Variants of a minibinder against a bacterial GDP-mannose pyrophosphatase

The starting design was a 68-residue minibinder modelled against a bacterial GDP-mannose pyrophosphatase. All structures and binding outcomes here were computed, and none was measured in an experiment.

Target sequence: MIRNIYNGRVVTLNIETVQLPNGVTVDLETIRHPGAAAVVPVKDDGTVVLIRQFRHAAGGFIYEIPAGKLNPGEDPLHCASRELEEEVGYRAASFVLLTSIFTAPGFADEVIHIYQATGLTKGRQQLDRDEVLEVVEMPLAEAVRKIAEGTIRDAKTIVGVQAAYLRGIAR

Starting design: GEEKKIDYPNGNTAYYRLREKDGWIFIKVRLVTKDGKIKYGESIIPKEDEELVPSVIEIIVKTLEKQN

Structure prediction before any mutation:
């Protein structure tokens, strides 16, 4: 049984009555999410392209890889390519799916598909009115160091940057 | 899309498929290295750039060959 509590611009909150595998019936607060794609853009010289984006929930600007929500029926690869260009102004010739992650499965079904992008060429940046961000480029190893130092704290960014780094040193 | 095959002199083989949707061409590549590893890469380009598909496939293959 599904009872919709709130249907907003970003989140849909339901109370979902489910019988768990152990036979117990519970009411769960469940957020339904369309999913997202994120991109680790890596230049030929090993530079990673990040953004510093204002996030009210995080209390300020944080480092992130480019990302955005899937539109209805949108393929994750198309979303990754689109959001890369819109947020940082690059197109990419090649994508590799690094992984797909649940972000908060205790209460939300959001899945983020994380790609590495290479063969970057200049495109057109086009930010929405409510996006406050700047593009920041750094060596991929520096981004890994910022993760270890606690400077980069965004989960999809940590997963994507470290996965891209490991692929570059795996032999 | 039907799967197509490219054999390379270094012993690697690429298998690729094309899919067209909403004015875009989706390119999926499965690279089988001569030592048996399997790697996946993909790309998306506008339909009007369809003539670039062969060169994009080569970029994907070269990228995959560098990653291990």

The binder's sheet lay against a target helix. Binder F26 and I44 rested on target L77 and H78, with F26 also reaching D75, while binder W24 packed against H78 and hydrogen-bonded to it. Nearby, binder R19 formed a salt bridge with target D75, and K21 bonded to the backbone of target G73. Binder E42 and S43 ran along a target strand, bonding to its backbone at F95 and A93. From the binder's helix, I59 and I60 met target A93 and S94, and in the tail Q67 hydrogen-bonded to target R167.

The first variant combined T63→N and N68→Q. T63 had grazed target S94 and T118, and N68 had grazed target A170 and R171. Predicted affinity, set against the start, came out about even. N63 packed against S94 and hydrogen-bonded to T118, and Q68 settled onto A170 and R171, but these closer contacts brought no clear benefit. The start remained the running best.

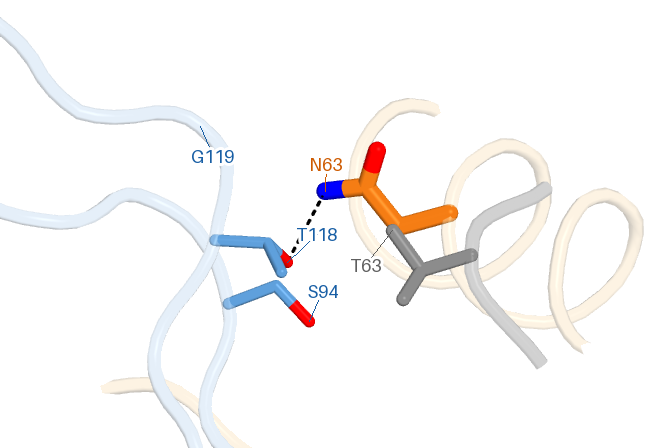
T63→N near target S94 and T118, with the old side chain gray, the new one orange and target residues blue. These views use one predicted model apiece and draw its polar contacts as dashes; a bond that most other predictions lack is treated as absent in the text.

Next came F26→L with I59→V. F26 had covered target D75, L77 and H78, and I59 had rested on target A93. Modelled binding was greatly diminished, and no reliable pose emerged. Both swaps kept a hydrophobic side chain but shrank it, so either may have left a gap.

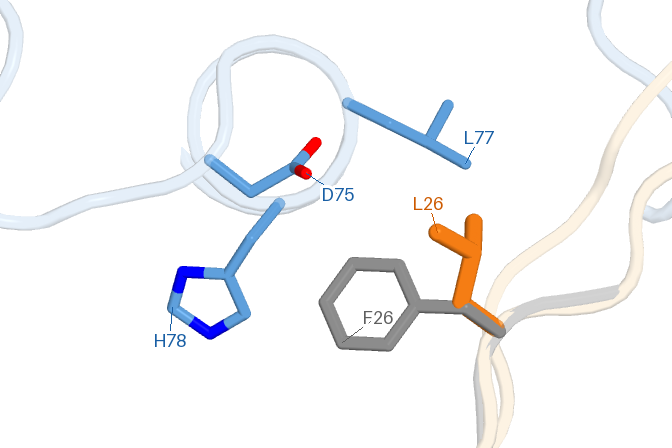
F26→L laid onto the earlier pose, beside target D75, L77 and H78.

S43→H and I44→N changed neighbours that had, respectively, bonded to the target's A93 backbone and packed against its L77 and H78. Predicted affinity declined steeply, and the binder could not be placed with confidence. A polar amide probably suited the leucine surface poorly, though losing the serine hydroxyl could also have mattered.

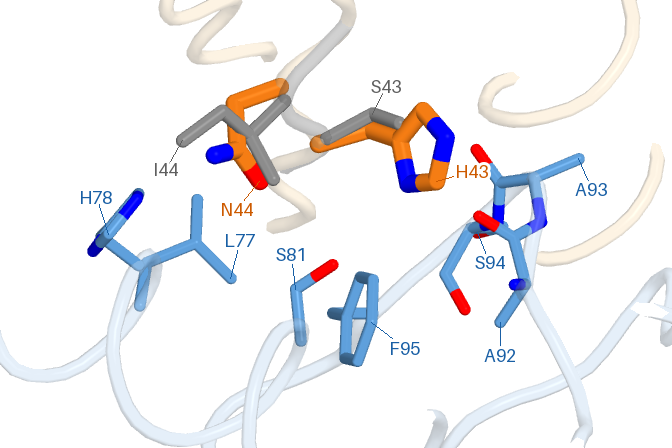
S43→H and I44→N laid onto the earlier pose, near target L77, H78 and A93.

The same pair, facing target A93, L77 and H78, was checked as S43→P and I44→K. In the model this looked like a major downgrade, with no dependable pose. Proline tends to disrupt strands and lysine is costly to bury, so either could have been responsible.

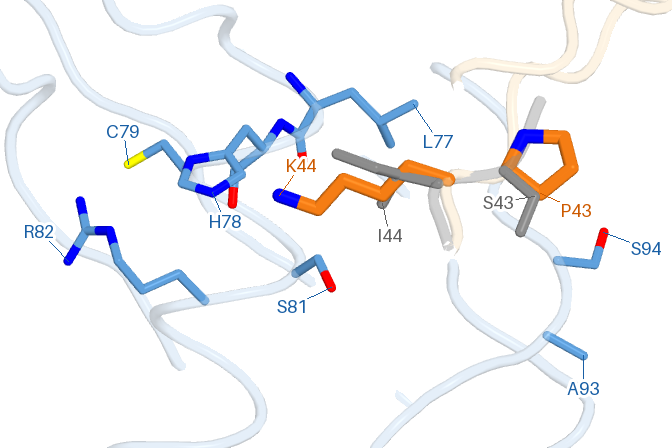
S43→P and I44→K laid onto the earlier pose, near target L77, H78 and A93.

Q67→M replaced the tail residue that had hydrogen-bonded to target R167. Its computed affinity came out far ahead of the running best. M67 packed against target V96 and R167, and binder N68 now also leaned on R167. The flexible, nonpolar methionine probably suited the valine and the arginine's hydrocarbon stem better than an amide had. This variant became the running best.

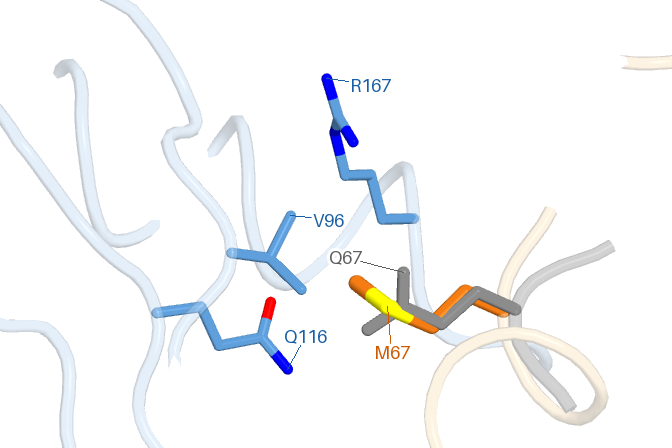
Q67→M beside target V96, Q116 and R167.

K21→L and I44→K were examined together. K21 had bonded to the backbone of target G73, and I44 had sat on target L77 and H78. Predicted binding was sharply reduced, leaving the pose uncertain. Leucine could not supply that side-chain hydrogen bond, and a charge at position 44 was again a plausible liability.

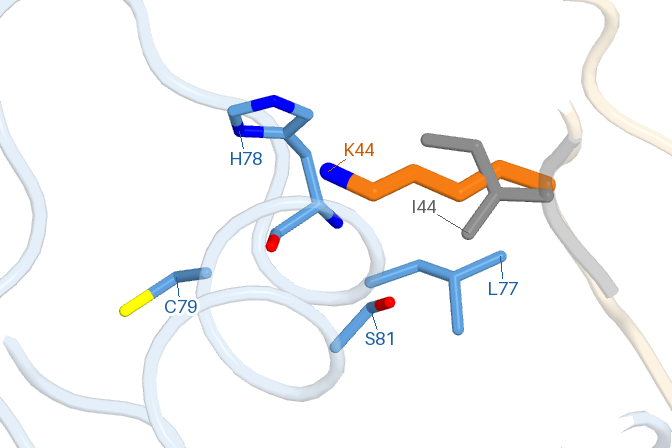
I44→K laid onto the earlier pose, near target L77, H78 and S81.

G41→K added a long side chain where glycine had only brushed target F95 and V96. Expected affinity fell a long way, and no convincing complex formed. The absence of a side chain may have been what let the binder's strand approach the target so closely.

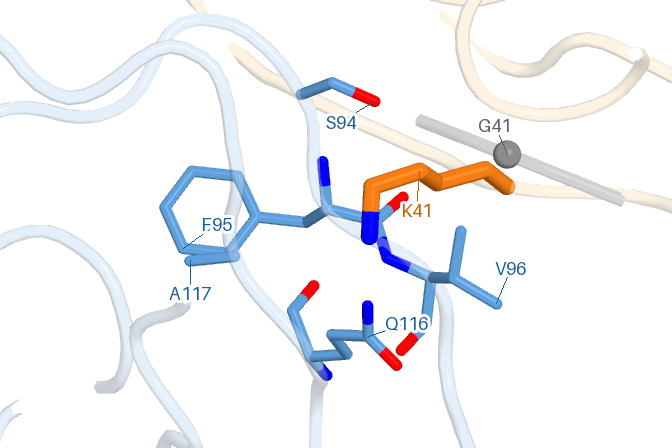
G41→K laid onto the earlier pose, near target S94, F95 and V96.

R19→N and F26→M altered the salt-bridge partner of target D75 and the ring lying over target D75, L77 and H78. Computationally this looked like a severe downgrade, without a trustworthy pose. The loss of the positive charge, the flat aromatic face or both could explain it.

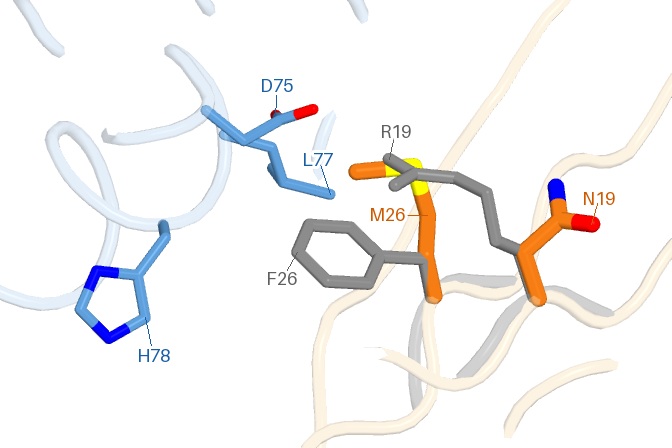
R19→N and F26→M laid onto the earlier pose, beside target D75, L77 and H78.

Y40→M was paired with T63→A. Y40 had skimmed target V96, while in the running best T63 packed against target T118 and hydrogen-bonded to it. Predicted affinity came out far behind. M40 still skimmed V96, but A63 only grazed target S94 and T118, and binder I60 lost its packing on S94. The missing hydrogen bond was a reasonable suspect, since the tolerated N63 had made one, although Y40→M could not be excluded.

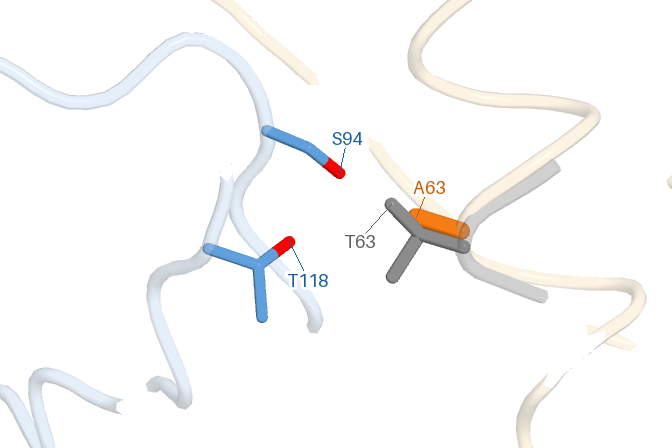
T63→A beside target S94 and T118.

K21→N and F26→N put short amides in place of the lysine reaching target G73 and the ring covering target D75, L77 and H78. Modelled binding was heavily diminished, with no settled placement. Asparagine was probably too short for the first role, too polar for the second, or both.

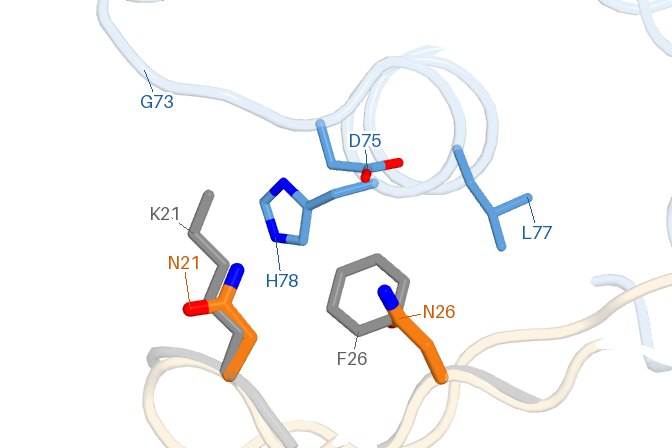
K21→N and F26→N laid onto the earlier pose, near target G73, D75, L77 and H78.

N68→M changed the last residue, which in the running best bonded to the backbones of target L166 and R167 and packed against R167. Computed affinity declined sharply. M68 made only glancing contact with target A170 and R171, and binder K21 lost its bond to target G73. Asparagine apparently helped pin the tail, a role it had not yet held when N68→Q was tolerated.

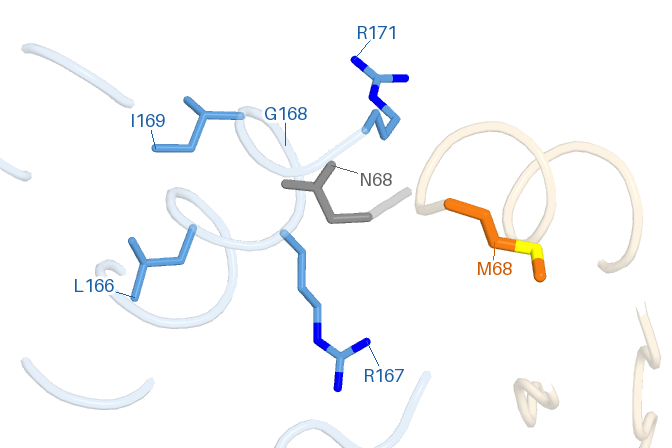
N68→M near target L166, R167 and R171.

I44→Y was checked alone, at the position resting on target L77 and H78. It looked like a large downgrade in predicted binding, and the pose became unreliable. The tyrosine ring was probably too bulky for a space that accommodated isoleucine.

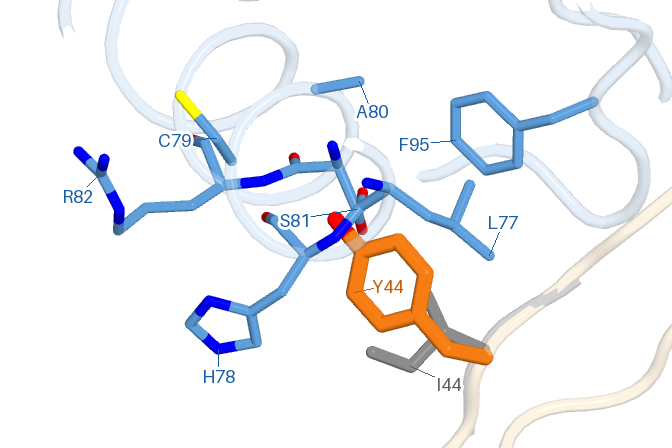
I44→Y laid onto the earlier pose, near target L77, H78, S81 and F95.

L64→G removed a side chain in the binder's helix that had lightly touched target V96. Modelled affinity came out behind the running best. G64 had no lasting target contact, and binder N68 lost its packing on target R167. Glycine may have loosened the end of the helix that positioned the tail.

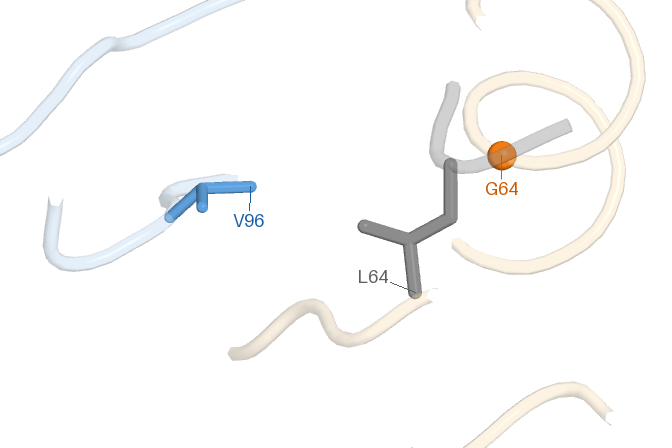
L64→G beside target V96.

W24→T replaced the ring that had both packed against target H78 and hydrogen-bonded to it. Predicted binding was greatly weakened, and no clear pose remained. Threonine was probably too short to do either job.

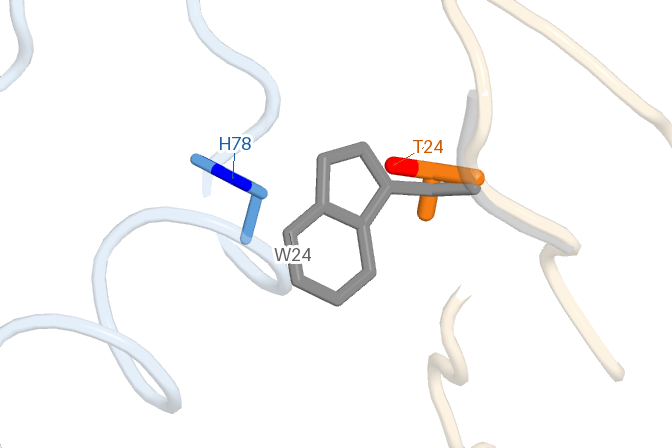
W24→T laid onto the earlier pose, beside target H78.

E42→L came with I44→W. E42 had packed against target L77 and F95 and paired with the F95 backbone, and I44 had met target L77 and H78. Expected affinity dropped steeply, with the binder's placement unresolved. Crowding by tryptophan would agree with the tyrosine result, but its effect was not separated from that of the leucine.

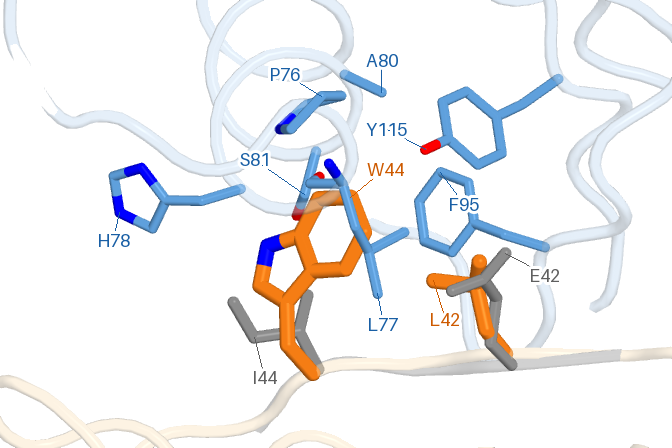
E42→L and I44→W laid onto the earlier pose, near target L77, H78 and F95.

D49→E and I60→V changed a loop residue with no persistent target contact and a helix residue resting on target S94. In the model this looked like an upgrade. E49 formed a salt bridge with target R91 and V60 kept the S94 contact, although binder K21 lost its bond to target G73 and binder E42 its packing on target F95. Glutamate's extra reach may have helped, but neither swap was tested alone. Both were carried into the running best.

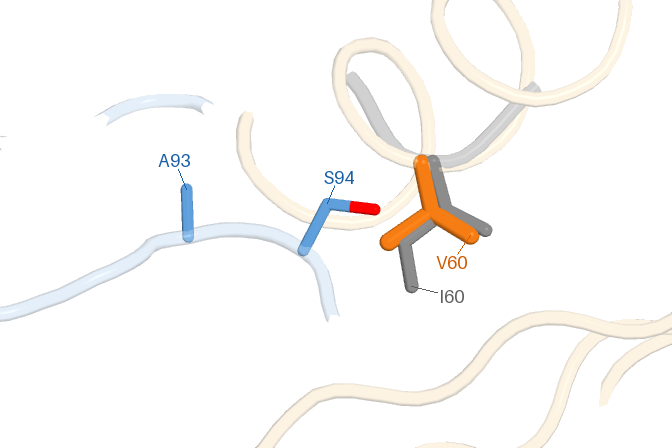
I60→V beside target A93 and S94.

F26→R and S43→I replaced the ring over target D75, L77 and H78 and the serine bonded to the target's A93 backbone. Computed affinity came out far behind the running best, without a credible pose. Any attraction between arginine and D75 presumably failed to offset the loss of the ring or the hydroxyl.

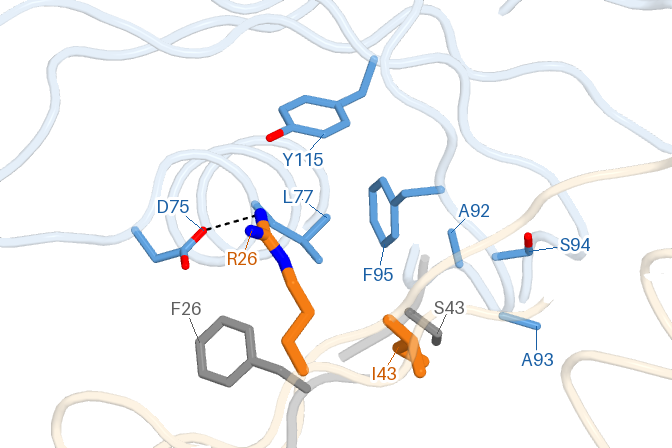
F26→R and S43→I near target D75, L77 and A93.

E42→R was examined with I59→L. E42 had rested on target L77 and paired with the target's F95 backbone, and I59 had met target A93. Predicted binding was much diminished, and the complex was poorly defined. Backbone pairing does not itself require glutamate, so the cause may have been arginine's charge or bulk, or leucine's different branching.

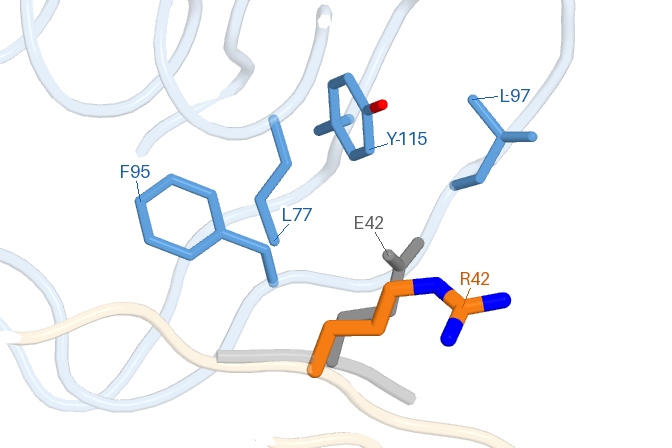
E42→R near target L77, F95, L97 and Y115.

I45→L and V56→N changed a strand residue with no stable target contact and a helix residue that had brushed target A93. Predicted affinity improved greatly. L45 grazed target R91 and N56 packed against A93. Elsewhere, binder K21 regained its bond to target G73, and binder N68 added a backbone hydrogen bond to target R167. These distant changes suggested better overall seating, but the contacts did not reveal which swap mattered. Both were kept.

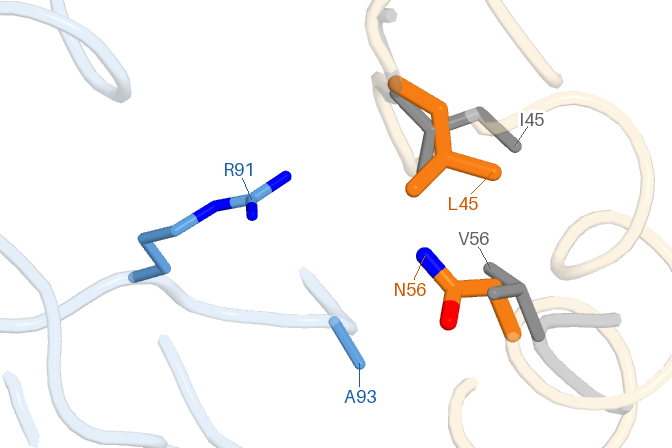
I45→L and V56→N beside target R91 and A93.

That variant was the best overall, carrying I45→L, D49→E, V56→N, I60→V and Q67→M. It was predicted to bind far better than the start, with a confidently modelled interface.

Final design: GEEKKIDYPNGNTAYYRLREKDGWIFIKVRLVTKDGKIKYGESILPKEEEELVPSNIEIVVKTLEKMN

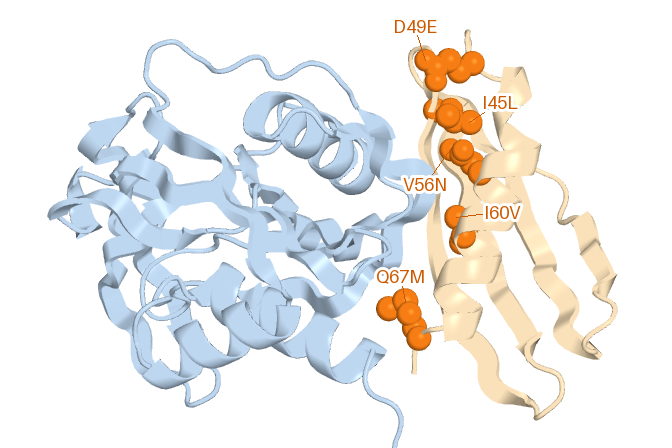
The final complex, with the target pale blue, the binder pale orange and side chains that differ from the start as orange spheres.

Against target L77 and H78, the predictions favored aromatic rings at binder positions 24 and 26 and a medium-sized hydrophobic residue at 44, flanked by positive R19 and K21 reaching target D75 and G73. Along the target strand, they favored glycine at binder position 41, backbone pairing through E42, a small hydrogen-bonding side chain at 43, and packing by N56, I59 and V60. At the edges, they favored glutamate at 49 facing target R91, a hydrogen-bonding residue at 63 facing target T118, and a tail with nonpolar M67 and polar N68 around target R167.

Single swaps argued against lysine at binder position 41, a bulky ring at 44, a small residue at 24, glycine at 64 and methionine at 68. Replacing F26 or putting a polar or charged residue at 44 also consistently accompanied much weaker predicted binding, although that evidence came only from paired swaps.